# Designing a minibinder for a helix-turn-helix transcriptional regulator from Lacrimispora

The target is a helix-turn-helix transcriptional regulator from Lacrimispora.

Target sequence: MKGGQIMYDIFEQLLQKNGVTAYKVSKETGVTQSTLSDWKRGRSTPKTDNMKKIADYFGVTVDYLMTGEDAKVTTPEVSRIETLAAHFEGEEITDEEMEEIMNYVKFVKSRRKK

Starting binder sequence: SEEEATLEALIALYIAMIRFFQRRLRRAEREHRQNPNNEQDDRDYHRRRRYYINSIHEHEEVLHDLERDLRRARARQ

Predicted complex (target, then binder):
């Protein structure tokens, strides 16, 4: 519900930033003016397909259009580091887990020195 | 960027490790106070205390370097 108004505010910012009107966006994307008008008034939020068309028009991700923030960067390395960090939030760490963590710390130190 | 995300994750890891060692140090100190004048427990306590303190200092040095590296990476945007 409230996410739809946040998304519309982001859309309006994109209109001003790019120097275009909602009419031009409607014309270029095929998203109807009634869809954009209903969105502005808070009657409904565009469906996913229409959100993709709008995002593509501005050269942004759908996530940006929905939140105003770029998608969080996640790689296998980031995921592994986050998993290791979660072990320390628990109450107990096994000897195996400690060895794994110390080996990863050694790897990080070696890579950074170079 | 991928570099920034990796550095942010590493910083979080090191903060978590430091907090873990701090908790272990406080536990060891509490247990020692509860069992004074036990010679074996005293030697065991000083060994564990030294290990935890050294570990905290080592990880704090790395954390400082990581925080510096993140600032540099952000400046390169």
């Amino acid at each position: 519900m409230k996410g739809g108004q946040i998304m519309y505010d982001i859309f309006e910012q994109l209109l001003q930033k790019n120097g275009v009107t909602a009419y031009k966006v409607s014309k270029e994307t095929g998203v109807t003016q009634s869809t954009l008008s209903d969105w502005k008034r808070g009657r409904s939020t565009p469906k996913t397909d229409n959100m993709k068309k709008i995002a593509d028009y501005f050269g942004v991700t759908v996530d940006y259009l929905m939140t105003g923030e770029d998608a969080k960067v996640t790689t296998p390395e980031v995921s592994r580091i986050e998993t290791l960090a979660a072990h320390f939030e628990g109450e107990e760490i096994t000897d195996e887990e400690m060895e794994e963590i110390m080996n990863y710390v050694k790897f990080v130190k070696s890579r950074r020195k170079k | 960027s991928e570099e920034e995300a990796t550095l942010e994750a590493l910083i979080a890891l090191y903060i978590a490790m430091i907090r873990f060692f701090q908790r272990r140090l406080r536990r060891a100190e509490r247990e020692h106070r509860q069992n004074p004048n036990n010679e074996q427990d005293d030697r065991d306590y000083h060994r564990r205390r030294r290990y935890y303190i050294n570990s905290i200092h080592e990880h704090e040095e790395v954390l400082h370097d990581l925080e510096r590296d993140l600032r540099r990476a952000r400046a390169r945007q």

None of these binders has been made or tested; every structure and binding effect is a computed prediction.

## Round 1: Ile15→Met

The starting design is our reference, the design to beat. Its Ile15, on the first helix, makes no lasting contact with the target. What is the likely effect of Ile15→Met?

Likely no real change in binding. Met15 does not engage the target either, so the swap probably matters little. Elsewhere, binder Leu13 gains a contact with target Val105 and binder Arg19 a salt bridge with target Glu89, without evident benefit. The reference stays.

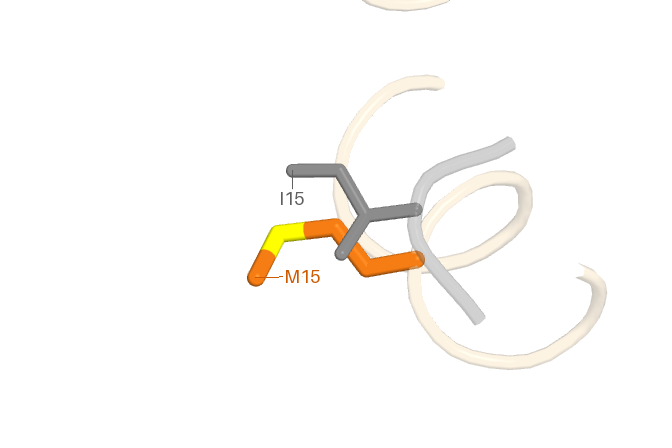
Ile15→Met, with no target residue near enough to draw; close-ups show the old side chain in gray, the new in orange and target residues in blue. Throughout, dashed lines are the polar contacts of just the one model drawn; some don't hold up in repeat predictions, and the text doesn't count them.

## Round 2: Ala5→Phe

Binder Ala5, early in the first helix, rests against Val73 in a target loop. Will the target be bound less tightly after Ala5→Phe?

Yes, less tightly, the prediction says. The variant has no reliable docked position, so its contacts cannot be read. A plausible explanation is that a space suited to a methyl group cannot hold an aromatic ring. Ala5 stays.

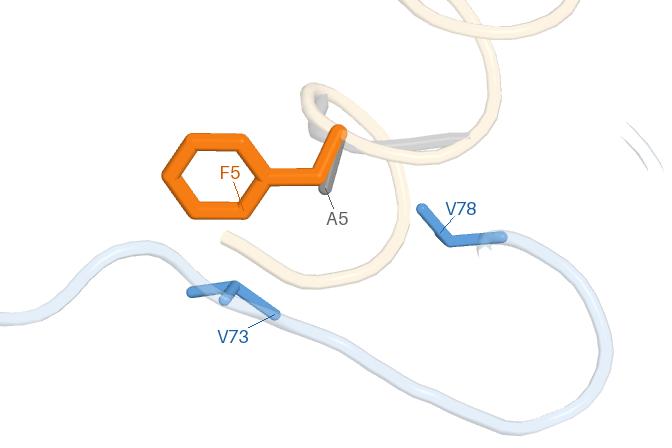
Ala5→Phe, with the variant overlaid on the earlier pose near target Val73 and Val78.

## Round 3: Ala73→Val

The binder's own Ala73, late in its second helix, has no regular partner on the target. What is your best estimate: does Ala73→Val strengthen, weaken or preserve binding?

It preserves binding, by this estimate. Valine also stays clear of the target, so its extra hydrophobic surface presumably has nothing there to cover. The substitution is not kept.

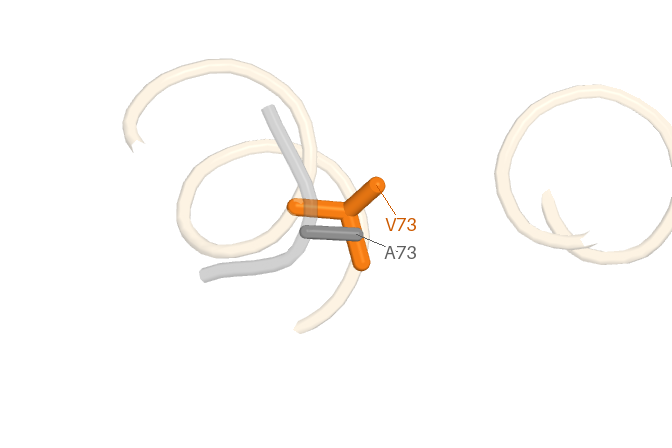
Ala73→Val on the binder, with no target residue close enough to show.

## Round 4: Asn35→Gln

Binder Asn35 lies in the loop between the helices and makes no sustained target contact. Would Asn35→Gln tighten or loosen the grip?

Neither, in the prediction. Glutamine carries the same amide on a longer side chain, and it finds no partner either. Such a conservative change away from the interface probably has little to act on, and the reference stands.

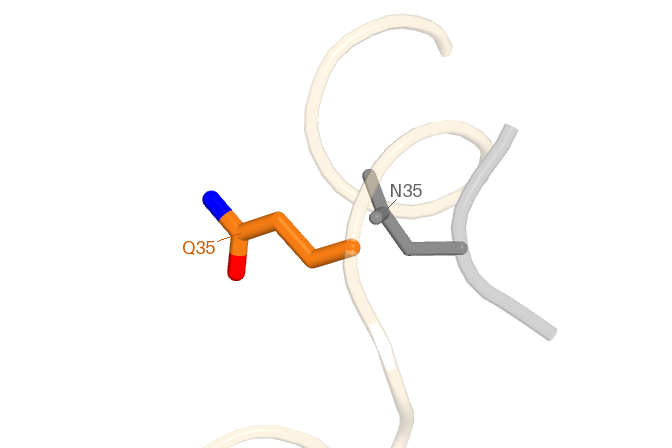
Asn35→Gln, with no target residue in drawing range.

## Round 5: Leu13→Ala

Binder Leu13, on the first helix, sits against a hydrophobic patch formed by target Ile81, Leu84, Ala85 and Phe88. What is Leu13→Ala likely to do?

Likely little to overall binding. Ala13 only grazes target Ile81, Ala85 and Val105, but the binder shifts, bringing its Leu10, Tyr14 and Leu66 against target Lys109. These contacts may make up for the lost packing, so an unchanged result need not mean a position is unimportant. We keep leucine.

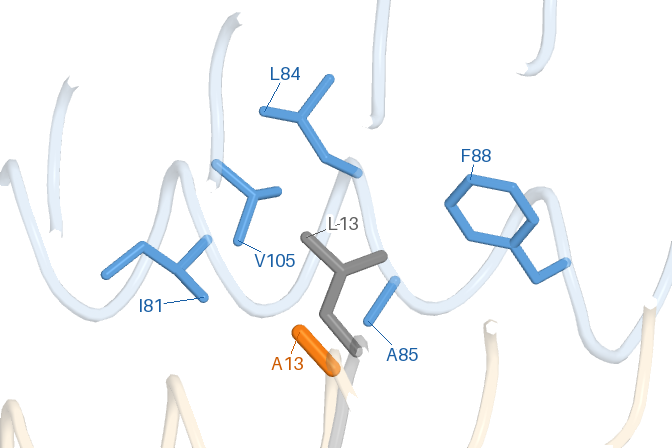
Leu13→Ala beside target Ile81, Leu84, Ala85, Phe88 and Val105.

## Round 6: Leu7→Arg

Binder Leu7, also on the first helix, just brushes target Arg112. Will the target be held less tightly after Leu7→Arg?

No, about equally tightly, as modelled. Arg7 puts a positive charge near that of target Arg112, which would ordinarily be unfavorable. Perhaps these long, flexible side chains have enough access to water to soften the repulsion. The reference is unchanged.

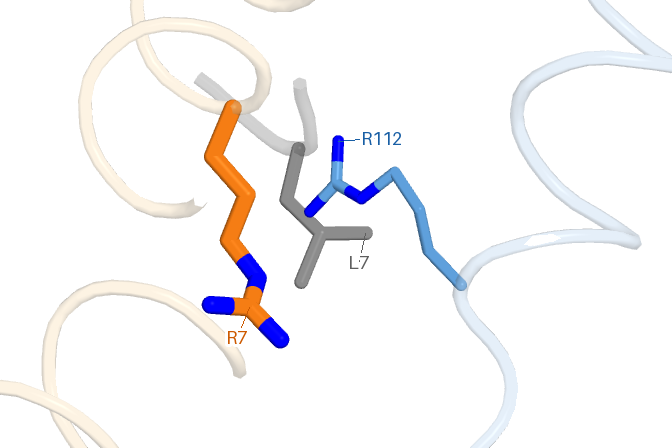
Leu7→Arg next to target Arg112.

## Round 7: Leu66→Gln

Binder Leu66, on the second helix, has no consistent target contact in the reference. Would you estimate that Leu66→Gln strengthens, weakens or preserves binding?

Preserves it, by this estimate. Gln66 forms no stable contact either. Making the side chain polar seems to cost little when it was burying little of the target, but it earns nothing, and Leu66 remains.

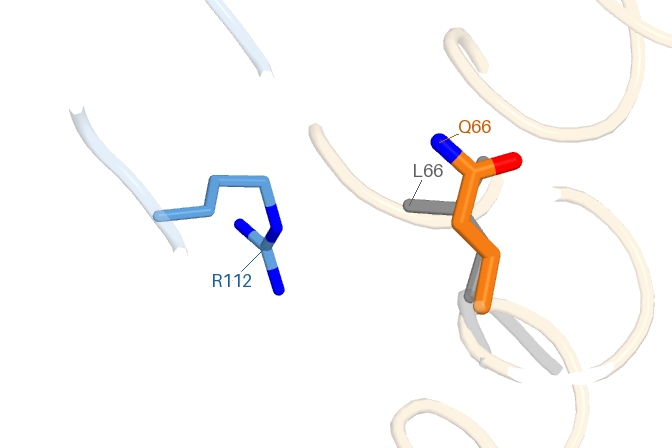
Leu66→Gln with target Arg112.

## Round 8: Ala16→Leu

Binder Ala16, on the first helix, lightly touches target Ala85 and Phe88. Would Ala16→Leu tighten or loosen the grip?

Loosen it, according to the prediction, and the complex no longer settles into a dependable arrangement. A light contact does not guarantee spare room. Leucine probably crowds the target here and keeps the binder's helix from lying close, so alanine stays.

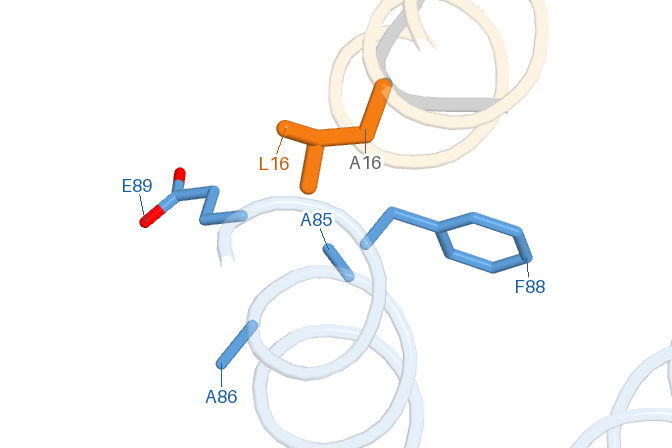
Ala16→Leu, superimposed on the earlier pose with target Ala85, Ala86, Phe88 and Glu89.

## Round 9: Leu13→Ser

We return to binder Leu13 and its neighbors on the target, Ile81, Leu84, Ala85 and Phe88. What is the likely effect of Leu13→Ser?

Likely a loss in binding, with no convincing placement of the binder. Since alanine is tolerated, small size alone cannot be the explanation. Serine probably pays for placing a hydroxyl against a nonpolar surface, and it also favors a helix less than alanine does. It is discarded.

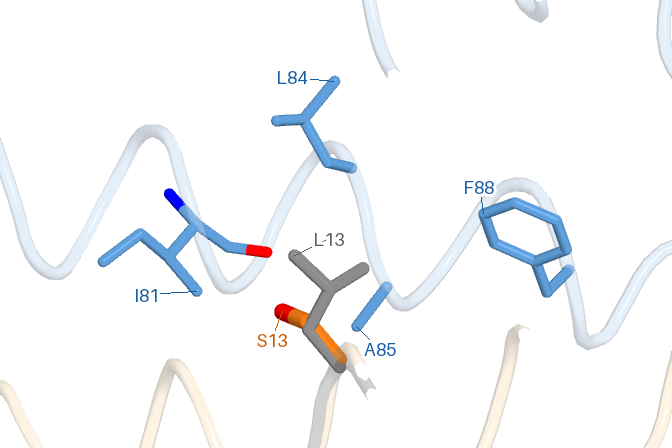
Leu13→Ser, laid over the earlier pose beside target Ile81, Leu84, Ala85 and Phe88.

## Round 10: Ala9→Val

Binder Ala9, one helical turn before Leu13, lies against target Ile81. Will binding be less tight after Ala9→Val?

Yes, it is predicted to be less tight, and how the variant would dock is uncertain. Valine branches at its first side-chain carbon, adding width right beside the backbone. That may be too much where two helices meet closely. The reference keeps Ala9.

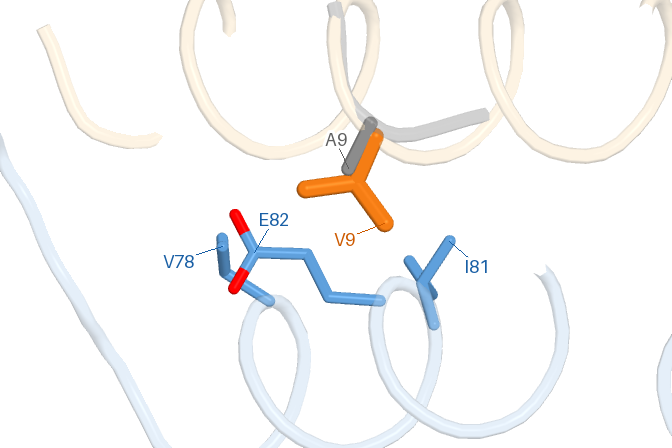
Ala9→Val, overlaid on the earlier pose with target Val78, Ile81 and Glu82.

## Round 11: Ser1→Val

Binder Ser1, just ahead of the first helix, makes glancing contact with target Val73. By your best estimate, does Ser1→Val strengthen, weaken or preserve binding?

Weakens it, by this estimate, leaving no trustworthy bound structure. So faint an original contact does not explain the result. Serine can cap the start of a helix with a hydrogen bond, which valine's side chain cannot, but that is only a possible cause. Ser1 stays.

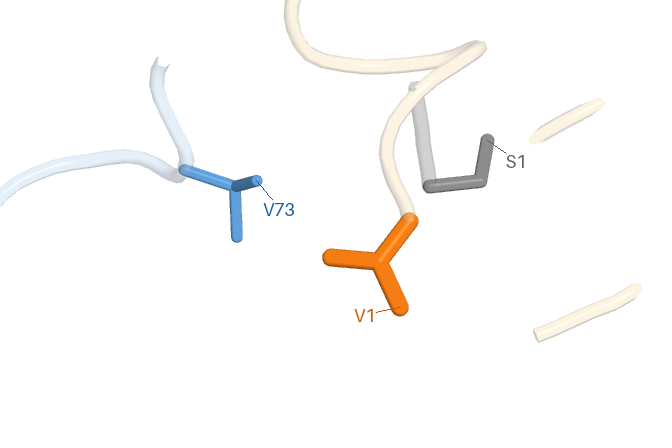
Ser1→Val near target Val73.

## Round 12: Phe21→Tyr

Binder Phe21, farther along the first helix, makes no persistent contact with the target. Would Phe21→Tyr tighten or loosen the grip?

Tighten it, the prediction says. Tyr21 now lies against target Met98. Tyrosine retains the ring and adds a hydroxyl, which may extend its reach or favor a slightly different orientation at this edge of the interface. This design becomes the reference.

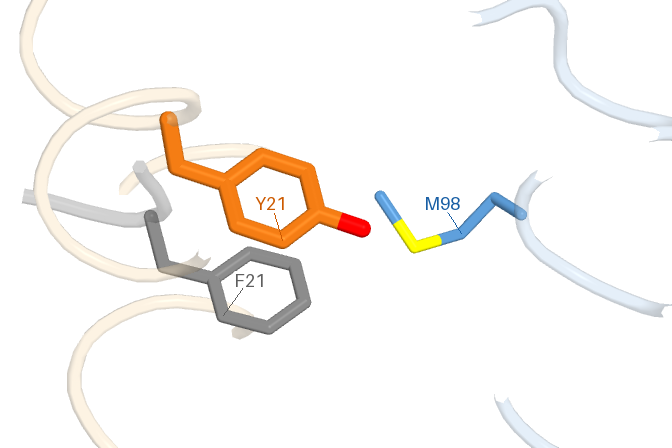
Phe21→Tyr beside target Met98.

## Round 13: Ala9→Ile

In the new reference, binder Ala9 still meets target Ile81. What is the likely effect of Ala9→Ile?

Likely a large loss in binding, with no credible docking arrangement. Isoleucine branches near the backbone as valine does, and is larger still. Both results suggest that added hydrophobic surface cannot compensate for a poor fit here. We retain alanine.

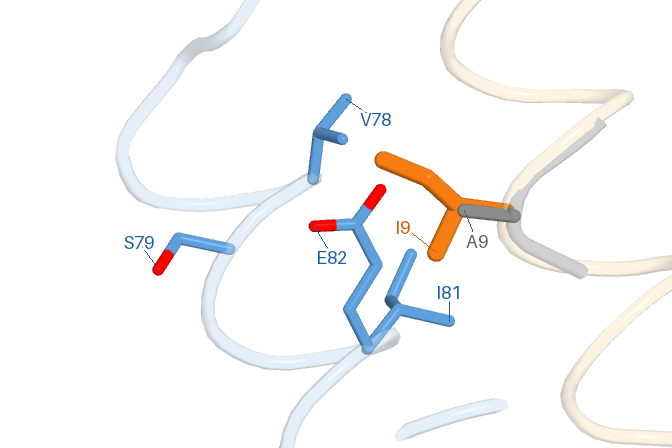
Ala9→Ile, superimposed on the earlier pose with target Val78, Ser79, Ile81 and Glu82.

## Round 14: Ala9→Val

Take the same contact, binder Ala9 against target Ile81, now with Tyr21 in the binder. Will the target be bound less tightly after Ala9→Val?

Yes, much less tightly, as computed, and again the binder cannot be placed reliably. The gain from Tyr21 does not rescue valine. The wider gap than in round 10 may simply reflect a better reference, with crowding still the likely cause. Ala9 stays.

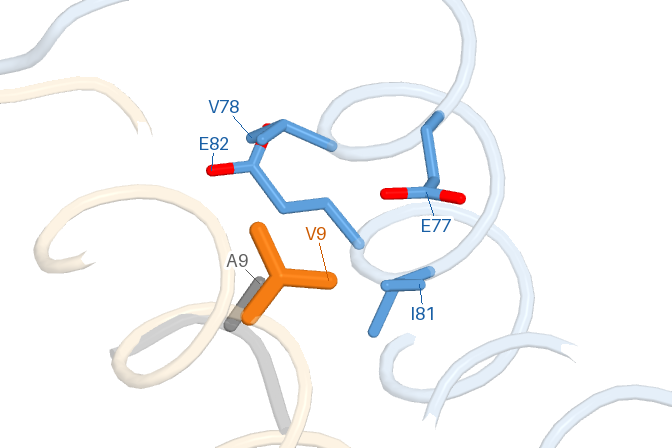
Ala9→Val, laid over the earlier pose with target Glu77, Val78, Ile81 and Glu82.

## Round 15: Leu7→Ile

In the current reference, binder Leu7 leans on target Arg112. Would you estimate that Leu7→Ile strengthens, weakens or preserves binding?

Preserves it, by this estimate. Ile7 makes the same contact, presumably along the nonpolar part of the arginine. With arginine also tolerated earlier, binder position 7 looks undemanding about both shape and charge. The reference does not change.

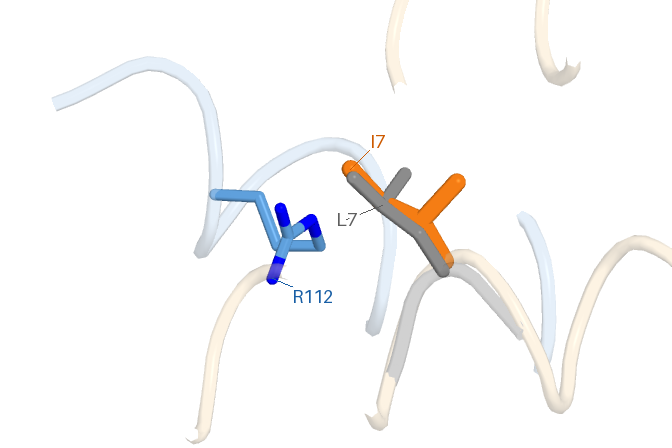
Leu7→Ile alongside target Arg112.

## Round 16: Met17→Ala

Binder Met17, on the first helix, nestles against target Phe88 and Met102. Would Met17→Ala tighten or loosen the grip?

Neither, most likely. Ala17 keeps both partners and also touches target Met98. Binder Leu13 gains target Val105, binder Tyr14 gains target Met102, and binder Arg24 forms a salt bridge with target Asp95. Meanwhile, binder Leu7, Leu10 and Phe20 lose target Arg112, Val108 and Phe88, respectively. The interface appears to readjust around the smaller residue, with gains and losses roughly cancelling. Met17 stays.

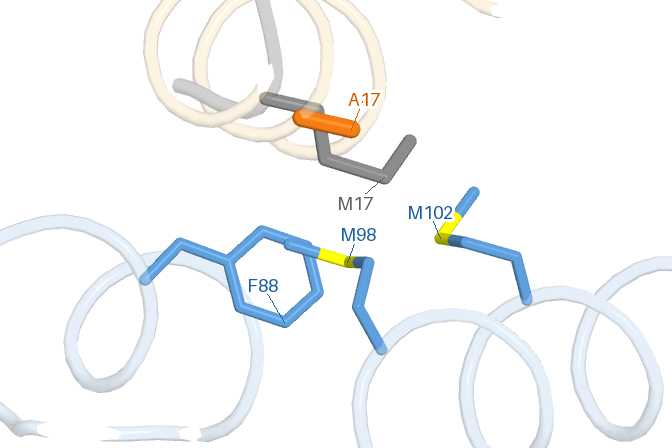
Met17→Ala with target Phe88, Met98 and Met102.

## Round 17: Leu13→Phe

Binder Leu13 still covers target Ile81, Leu84, Ala85 and Phe88. What is the likely effect of Leu13→Phe?

Likely a large gain in binding. Phe13 retains all those partners and reaches Ile101, Tyr104 and Val105 on a neighboring target helix. The ring appears to fill a hydrophobic groove that leucine only partly occupies, which would also help explain why trimming leucine to alanine costs so little.

Around it, binder Thr6, Leu10 and Met17 pick up target Glu77, Tyr104 and Val105, respectively. Binder Leu7, Leu10 and Tyr14 give up target Arg112, Val108 and Val105, in that order. This design becomes the reference, carrying Tyr21 with it.

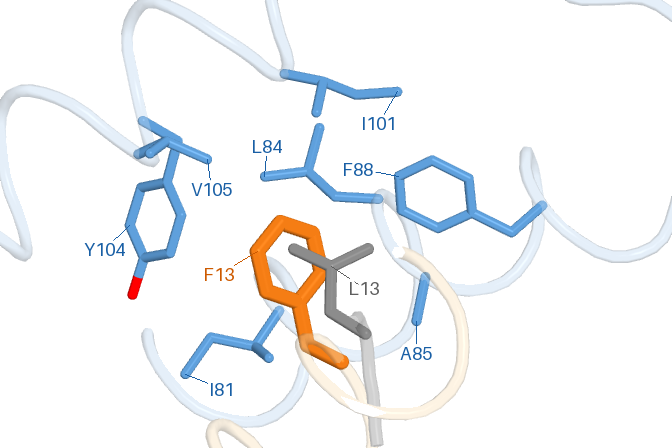
Leu13→Phe among target Ile81, Leu84, Ala85, Phe88, Ile101, Tyr104 and Val105.

## Round 18: Glu2→Leu

Binder Glu2, at the start of the first helix, rests on Thr75 in a target loop. Will the target be bound less tightly after Glu2→Leu?

Yes, far less tightly, in the prediction. Leu2 only skims target Val73 and Thr75. Binder Thr6 loses target Glu77, and a backbone hydrogen bond between binder Asp65 and target Arg112 disappears. Glutamate may suit this spot because it tolerates water and its negative charge stabilizes the beginning of a helix, though the contacts do not fully explain so large a loss. Glu2 stays.

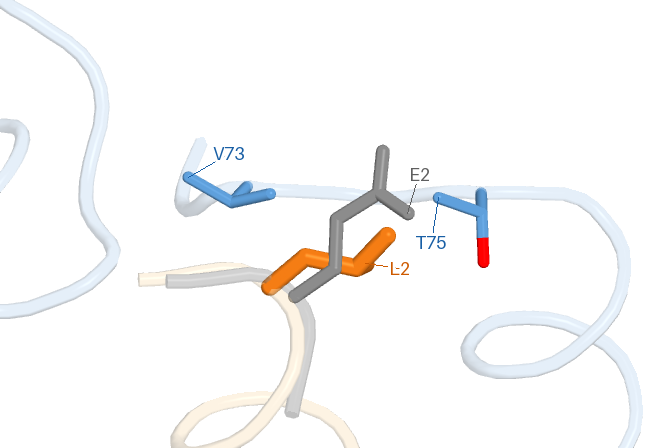
Glu2→Leu near target Val73 and Thr75, with the old binder overlaid on the new pose.

## What the target wants from a binder

The best design is the one from round 17, carrying Leu13→Phe + Phe21→Tyr. It is predicted to bind far better than the starting design, with a confidently modelled interface.

Final binder sequence: SEEEATLEALIAFYIAMIRFYQRRLRRAEREHRQNPNNEQDDRDYHRRRRYYINSIHEHEEVLHDLERDLRRARARQ

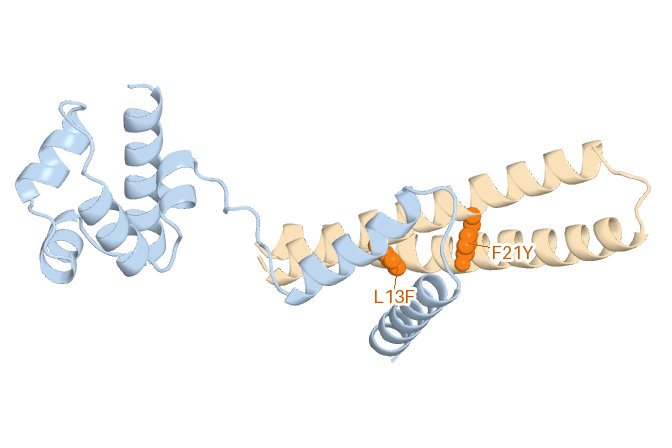
The final complex, with the target in pale blue, the binder in pale orange and side chains that differ from the start as orange spheres.

The predictions favor a binder whose first helix lays a hydrophobic face along the target's groove. Position 13 is the anchor, best served among the residues tried by phenylalanine, which spans the target helices bearing Ile81 and Val105. Binder Leu10 supports it against target Ile81 and Tyr104, and binder Tyr14 meets target Val108. Binder Met17 and Phe20 cover target Phe88, although alanine is tolerated at 17 in the Leu13 background. Tyrosine is favored over phenylalanine at binder position 21, but its contact with target Met98 is not a steady feature of the final model, so the reason remains uncertain.

Polar contacts border this core. Binder Arg23 hydrogen-bonds to the backbone of target Phe88, and binder Arg24 and Arg27 form salt bridges with target Glu92. On the binder's second helix, Glu58 pairs with target Lys109 and Asp69 with target Arg112, which also lies near the like charge of binder Arg68. None of these residues was varied, so their individual value is unknown.

The predictions favor keeping binder positions 5, 9 and 16 as small as alanine, and retaining Ser1 and Glu2. They argue against bulk at those close approaches, hydrophobic replacements at the binder's N-terminal tip, and a small polar residue at 13. The substitutions tried at binder positions 7, 15, 35, 66 and 73 make little predicted difference. Extra size pays most where the target appears to have a hydrophobic space waiting to be filled.